The site on this MoaD/ThiS family protein from Ignisphaera poses a mixed chemical problem: a binder must accommodate basic side chains, polar amides, exposed backbone and hydrophobic residues on one surface. The binder here is an antibody Fv, with residues numbered sequentially along each chain. All structures and outcomes are computed, and none is measured in an experiment.

Target sequence: MPKILLMGSLRNIFGCAEISLDETKEMSFTELIRKLCAKDKRFEQIFEPNGAPRPGYLVLVDQVDVRIFDDMSKILVKSESVITIIPVVHGG

Starting design: VH: EVQLVESGGGLVQPGGSLRLSCAASGFTISDHVIHWVRQAPGKGLEWVAGIDPGEGSTYYADSVKGRFTISADTSKNTAYLQMNSLRAEDTAVYYCARFGDPFIPGFAYWGQGTLVTVSS VL: DIQMTQSPSSLSASVGDRVTITCRASQFVDSVFLAWYQQKPGKAPKLLIYGADTLASGVPSRFSGSGSGTDFTLTISSLQPEDFATYYCQQQYGSLYTFGQGTKVEIK

This is the structural model for those sequences.
Amino acid sequence: MPKILLMGSLRNIFGCAEISLDETKEMSFTELIRKLCAKDKRFEQIFEPNGAPRPGYLVLVDQVDVRIFDDMSKILVKSESVITIIPVVHGG
Amino acid sequence: EVQLVESGGGLVQPGGSLRLSCAASGFTISDHVIHWVRQAPGKGLEWVAGIDPGEGSTYYADSVKGRFTISADTSKNTAYLQMNSLRAEDTAVYYCARFGDPFIPGFAYWGQGTLVTVSS
Amino acid sequence: DIQMTQSPSSLSASVGDRVTITCRASQFVDSVFLAWYQQKPGKAPKLLIYGADTLASGVPSRFSGSGSGTDFTLTISSLQPEDFATYYCQQQYGSLYTFGQGTKVEIK
Repeated sequence: MPKILLMGSLRNIFGCAEISLDETKEMSFTELIRKLCAKDKRFEQIFEPNGAPRPGYLVLVDQVDVRIFDDMSKILVKSESVITIIPVVHGG
Repeated sequence: EVQLVESGGGLVQPGGSLRLSCAASGFTISDHVIHWVRQAPGKGLEWVAGIDPGEGSTYYADSVKGRFTISADTSKNTAYLQMNSLRAEDTAVYYCARFGDPFIPGFAYWGQGTLVTVSS
Repeated sequence: DIQMTQSPSSLSASVGDRVTITCRASQFVDSVFLAWYQQKPGKAPKLLIYGADTLASGVPSRFSGSGSGTDFTLTISSLQPEDFATYYCQQQYGSLYTFGQGTKVEIK
């Protein structure tokens, strides 16, 4: 099952360090984010509707920053994938 | 099967100290943020403090800053609230609490509470 | 700190009545961080509603929540005898939490 690791202040916002996702099929990153936002509106604080991280967040899929890809819909989230969300200190 | 059990409440004089414990079972506290919420007799709920034992981050209400310290011992799966310089207005039932399942943003799990009485 | 003010502080109503409790924040509150709790005498609070409008598991459908910004509402569409309790709103801003002062609902 893919999982989300939450860092910093996000652990207080979500109340936990890790979320295991109940997903049996591989899917694109952007499709997964759309499903998460539909299930839990707190993810709308982190992601824009197109799946892009909002300013102030670093998002890794298997330790690779999603922003280095021209098209995030091509990032594959596998059953063993780890998504890490890191709040970045704004302005410093 | 998630349980939170508070202990350590009692009678204490103003200016005194008391340490409360919140023993957790059914989950690992280093994976969750643990909170203390208090309620003075006949009054409403007041959030007091929170701890993320996995990162060691702590958070306090202004009413207790500098007097209370929240801590955790992950080897005992227990959080603590050290209360110093106690005042009559600290008299309350103290609950520990945790958010529910990852997709439920709210205090779904509560202990039974422990009474702290600060009186001469 | 964000202050949460509930209205009314107490009310008496009959079984079957529609009951409305309001919660006003001193500044903007994102509705995803707004919750409602029920507390009966001698017991710990129970989560009723999260995200301003989403019922927690096992909560009867006569309960509903609405609102955004600074004004939020809990409604009981048809009051039942087991709904005698005190109700609290609660907001989260970052790592800090504030409850309203409570609304006591008494059944006539």

In the starting model, the heavy chain meets target Arg11, the loop around Gly15, and a patch between Ile19 and Phe43. The light chain lies against helical residues of the target, including Asn12, Ile13, Arg42 and Gln45. Each candidate is made from the current lead, initially the starting design, and its mutations carry forward only if it ranks higher.

Heavy P102R+F103I alters CDR-H3. Pro102 rests on target Cys16 and Ile19 and hydrogen-bonds through its backbone to Arg42, while heavy Phe103 sits among target Ile19, Leu36, Lys39, Asp40 and Phe43. Against the current lead, the candidate loses heavily on predicted affinity. No reliable pose emerges. An arginine near basic target residues and the missing ring are both plausible causes.

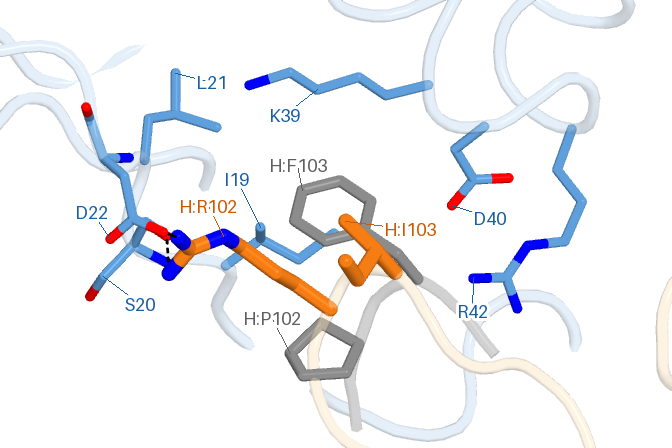
Heavy P102R+F103I near target Ile19, Lys39, Asp40 and Arg42, with old side chains gray, new ones orange and target residues blue. Throughout, dashed lines are the polar contacts of just the one model drawn; the text goes by what most predictions agree on, which may be fewer bonds.

Heavy F99P+P102E replaces the same proline along with Phe99, which lies against target Phe14 and Gly15. The complex is likely far looser than with the current lead. The model cannot place this binder with confidence, perhaps because relocating a proline reshapes CDR-H3.

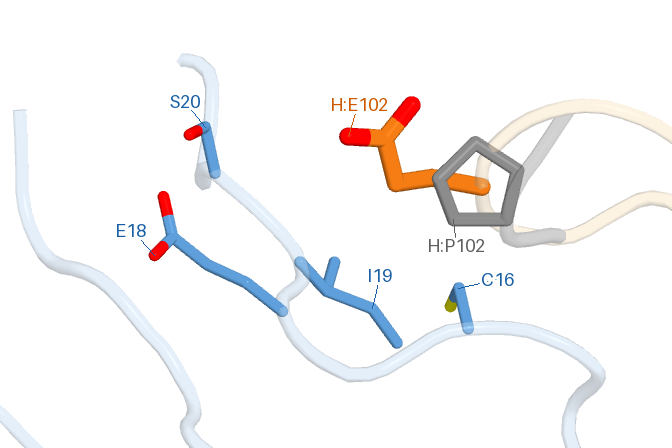
Heavy P102E near target Cys16, Glu18 and Ile19.

Heavy D31P + light Y97N changes a CDR-H1 aspartate whose backbone pairs with that of target Ala17, and a CDR-L3 tyrosine that grazes target Asn12. The binder is expected to attach much less firmly. Its pose is uncertain. Proline may distort the backbone pairing, although the light mutation could also contribute.

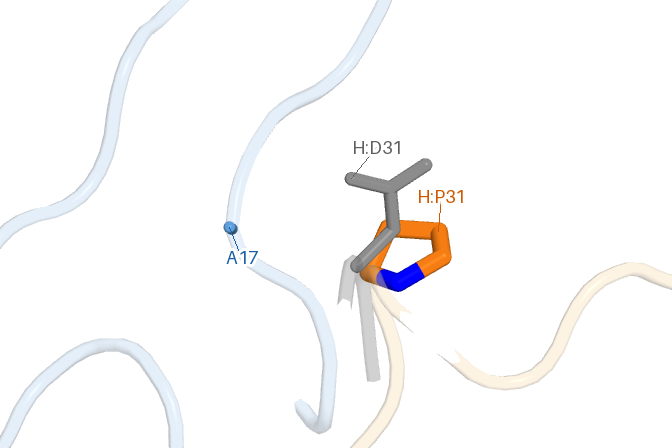
Heavy D31P beside target Ala17.

Heavy F103T+P105Q removes the ring lying between target Ile19 and Phe43, and a CDR-H3 proline resting on target Arg42. The candidate loses by a wide margin on predicted affinity. No dependable geometry results, and the polar replacements are probably poor substitutes for nonpolar packing.

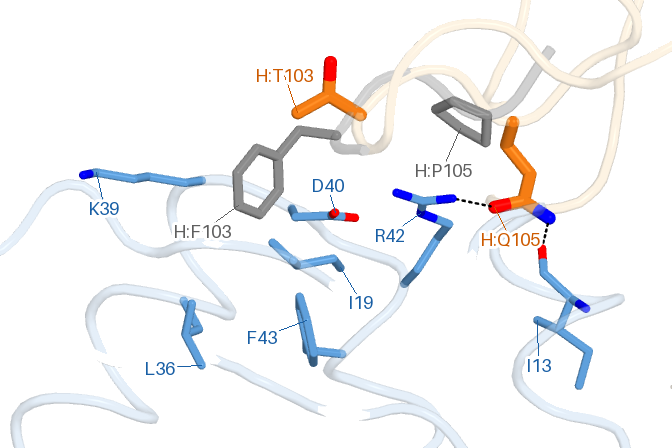
Heavy F103T+P105Q near target Ile19, Leu36, Arg42 and Phe43.

Heavy F103L changes only the phenylalanine in that patch. The complex is likely much looser than with the current lead. The new contacts cannot be assigned, but leucine is also hydrophobic, so the patch appears to need the size or flat shape of the ring.

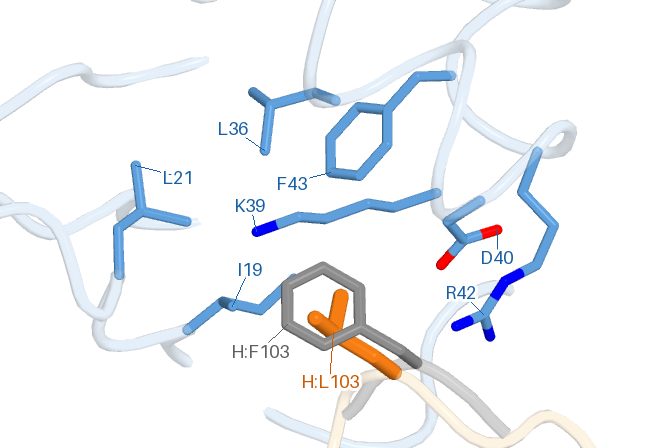
Heavy F103L among target Ile19, Leu36, Lys39 and Phe43.

Heavy H32F+G54S alters two marginal contacts: His32 in CDR-H1 brushes target Gly15 and Cys16, and Gly54 in CDR-H2 brushes target Arg11. The binder is predicted to attach less firmly. With no trustworthy pose, contacts do not explain the decline.

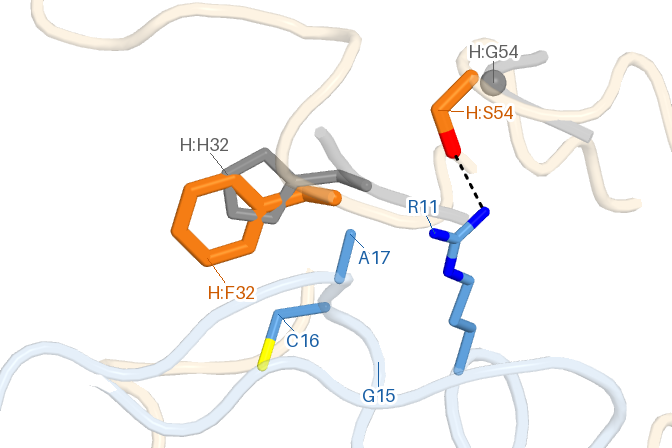
Heavy H32F+G54S near target Arg11, Gly15 and Cys16.

Heavy D31N + light F33G changes the backbone partner of target Ala17 and removes a CDR-L1 ring that covers target Ile13, Arg42 and Gln45. The candidate ties with the current lead on predicted affinity. Heavy Asn31 keeps the backbone hydrogen bond, while light Gly33 makes no lasting contact. The ring seems dispensable, unless the mutations offset each other.

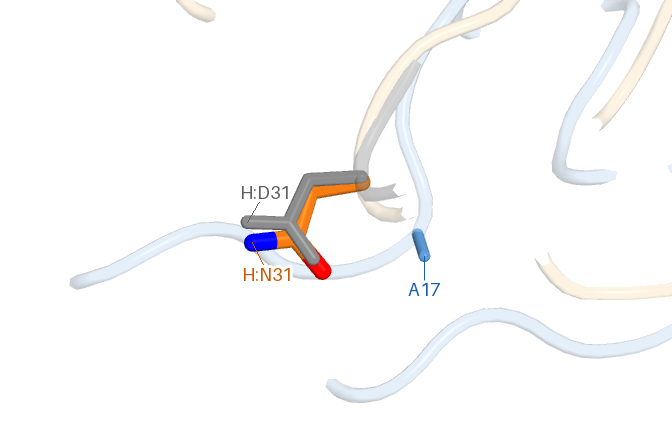
Heavy D31N beside target Ala17.

Heavy A108G + light A56E replaces alanines in CDR-H3 and CDR-L2, neither in sustained contact with the target. The modelled complex is likely tighter, and the candidate becomes the current lead. The new residues also stay off the target, and light Ser95 loses its hydrogen bond to target Asn12. Contacts do not account for the gain, which may be indirect.

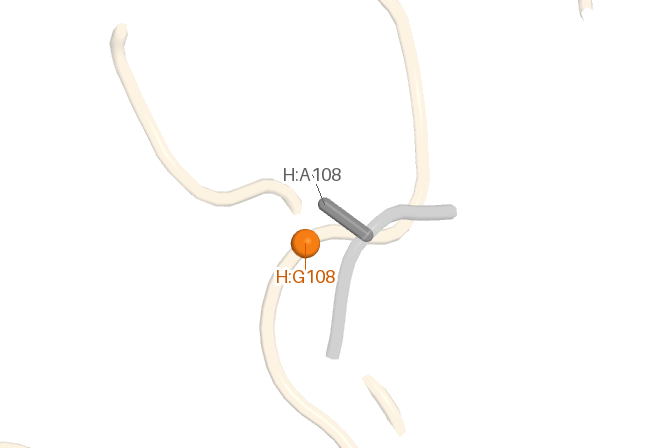
Heavy A108G, with no target residue near enough to draw.

Heavy D52G removes a CDR-H2 aspartate that lies against target Arg11 and forms a salt bridge with it. The binder is expected to attach far less firmly. It has no well-defined pose. Loss of the charge pair is the likely cause, though glycine may also loosen the loop.

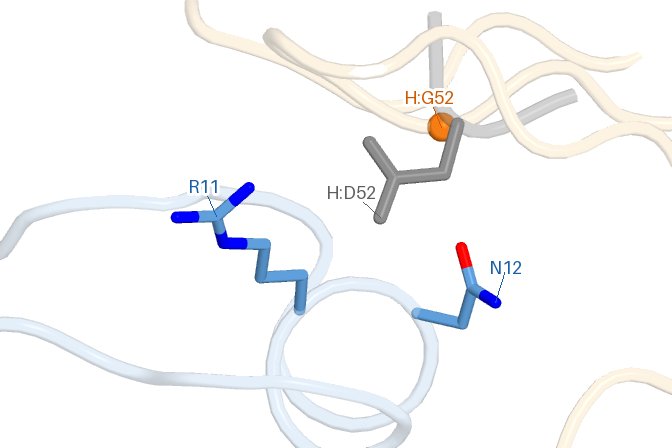
Heavy D52G near target Arg11 and Asn12.

Light F33M+Y97W exchanges the ring over target Ile13, Arg42 and Gln45 and the tyrosine at the edge of target Asn12. Predicted affinity is about level with the current lead. Light Met33 retains only the packing against Arg42, and light Trp97 still just grazes Asn12. Heavy Ser30 loses a contact with target Arg11, as do heavy Val33 and Tyr59 with target Asn12. Both mutated positions appear fairly tolerant.

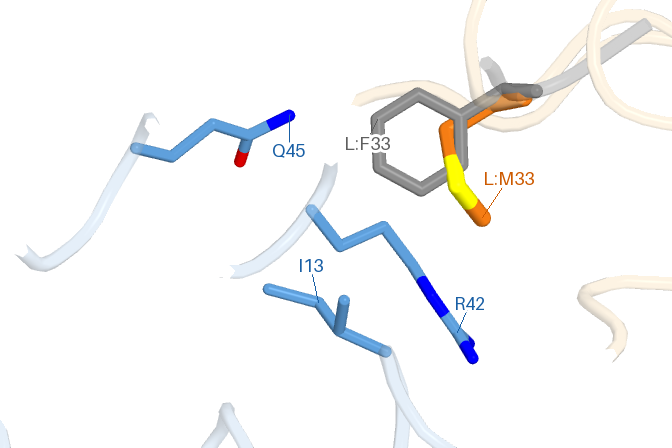
Light F33M near target Ile13, Arg42 and Gln45.

Heavy D52E+E55L changes the acids that form salt bridges with target Arg11; heavy Glu55 also hydrogen-bonds to the backbone of target Gly8. The complex is likely far looser than with the current lead. Heavy Glu52 still lies against Arg11 and heavy Leu55 scarcely reaches it. The salt bridges and the Gly8 bond disappear, along with a backbone bond from heavy Ser30 to Arg11. This suggests that the placement of a carboxylate matters as well as its charge.

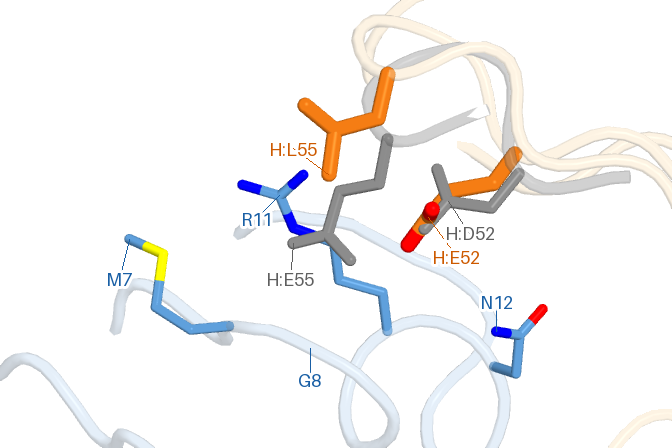
Heavy D52E+E55L near target Gly8, Arg11 and Asn12.

Heavy D31L replaces the aspartate that contacts target Ala17 through backbone alone. The binder is predicted to attach more firmly, and the mutation joins the current lead. Leu31 preserves the backbone bond and adds packing against target Glu18, although heavy Ser30 and Val33 lose contacts with target Arg11 and Asn12, respectively. Since asparagine removes the charge without evident gain, albeit in a paired mutation, the added packing is the likelier explanation.

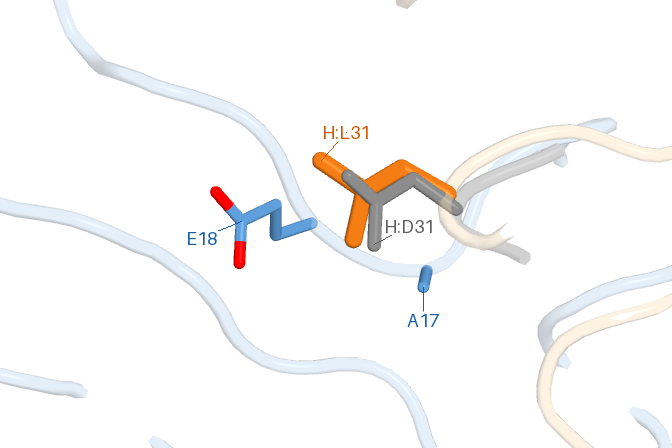
Heavy D31L beside target Ala17 and Glu18.

Heavy G54P+F99Y alters the glycine near target Arg11 and the ring on target Phe14 and Gly15. Against the current lead, the candidate loses heavily on predicted affinity. Tyr99 keeps the ring contacts and Pro54 presses against Arg11. Heavy Asp52, however, trades its salt bridge for a hydrogen bond to target Asn12, and heavy Glu55 loses its Gly8 bond and its packing against Arg11. Proline may displace these acids, but a cost from tyrosine cannot be excluded.

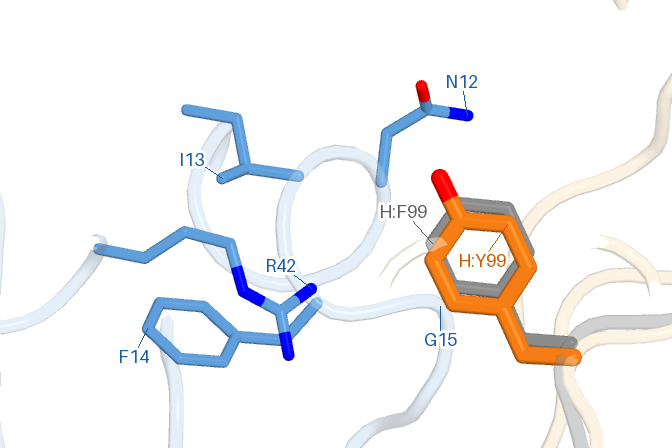
Heavy F99Y near target Ile13, Phe14 and Gly15.

Heavy P102S replaces a proline that now rests on target Ile19 and bonds through its backbone to target Arg42. The complex is likely no different in strength, so the current lead stands. Serine keeps both interactions, while light Asp30 loses its hydrogen bond to target Gln45. The proline ring itself seems unnecessary when a small, neutral residue takes its place.

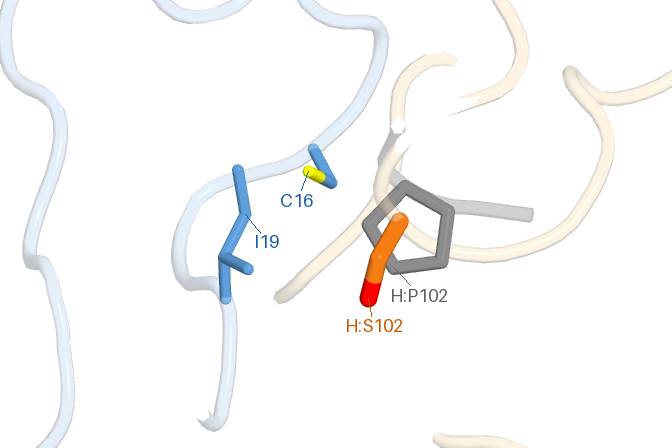
Heavy P102S near target Cys16 and Ile19.

Light Y93Q+Y97R changes CDR-L3, where Tyr93 has no stable target contact and Tyr97 only skims target Asn12. The binder is expected to attach more firmly, and both mutations carry forward. Gln93 stays off the target, whereas Arg97 hydrogen-bonds to the side chain and backbone of Asn12. Light Ser95 swaps packing for a backbone bond to that residue, and heavy Tyr59 and light Gln92 lose their bonds to it. The long reach and donor groups of arginine plausibly explain the gain, although neither mutation is tested alone.

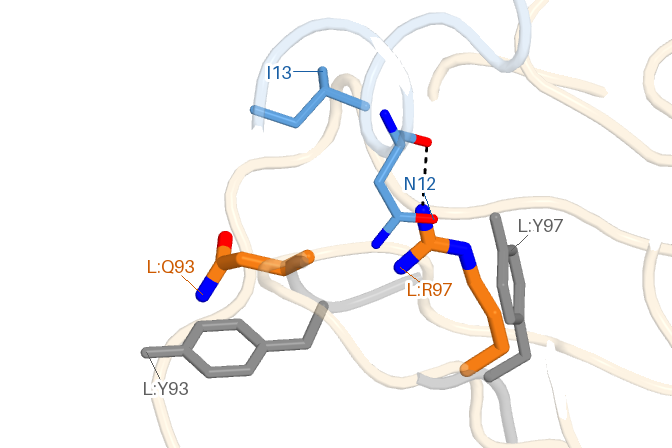
Light Y93Q+Y97R with target Asn12 and Ile13.

Heavy G54Q + light G94P replaces glycines that lightly touch target Arg11 and Asn12, respectively. Against the current lead, the candidate loses on predicted affinity. Heavy Gln54 hydrogen-bonds to Arg11, light Pro94 meets target Ile13, and heavy Pro102 regains target Cys16, but light Ser95 loses its backbone bond to Asn12. Giving up glycine's conformational freedom may cost more than the new contacts return.

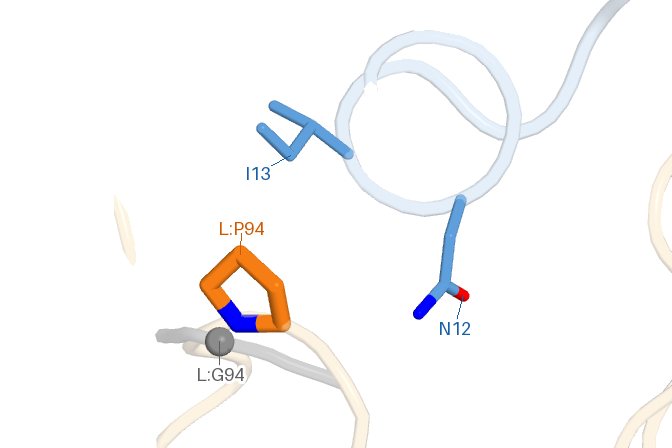
Light G94P near target Asn12 and Ile13.

The best design overall carries heavy D31L+A108G and light A56E+Y93Q+Y97R. Its predicted binding is far better than that of the starting design, and its interface is modelled with confidence.

Final design: VH: EVQLVESGGGLVQPGGSLRLSCAASGFTISLHVIHWVRQAPGKGLEWVAGIDPGEGSTYYADSVKGRFTISADTSKNTAYLQMNSLRAEDTAVYYCARFGDPFIPGFGYWGQGTLVTVSS VL: DIQMTQSPSSLSASVGDRVTITCRASQFVDSVFLAWYQQKPGKAPKLLIYGADTLESGVPSRFSGSGSGTDFTLTISSLQPEDFATYYCQQQQGSLRTFGQGTKVEIK

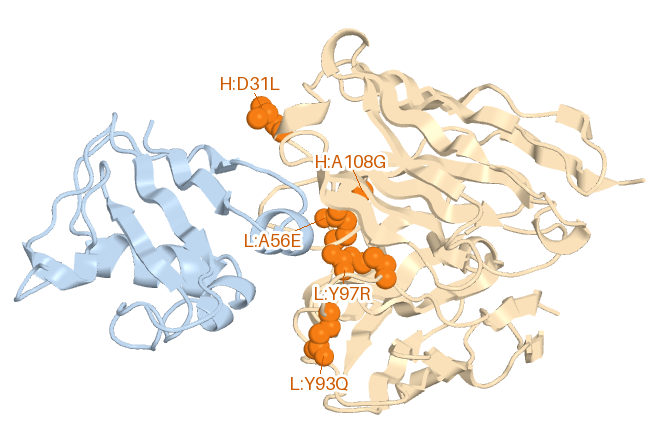
The final complex, with the target pale blue, the binder pale orange and side chains that differ from the start as orange spheres.

For this target, the predictions favor phenylalanine at heavy 103, against the target patch of Ile19, Leu36 and Phe43, and aspartate at heavy 52, which joins heavy Glu55 in pairing with target Arg11. Along the target loop, heavy Val33 and Phe99 meet Gly15, and leucine is favored at heavy 31, where it keeps the backbone bond to Ala17 and reaches Glu18. Target Asn12 appears to suit a long hydrogen-bond donor, arginine at light 97, seen together with light Gln93. Heavy Gly108 and light Glu56 are favored as a pair without direct contact, while light 33 tolerates smaller residues and heavy 102 accepts serine. The predictions disfavor replacing the heavy 103 ring with a smaller side chain or disturbing the acids around target Arg11. On the weaker evidence of paired mutations, they also disfavor charge at heavy 102, proline at heavy 31 or 99, and substitution of heavy Gly54.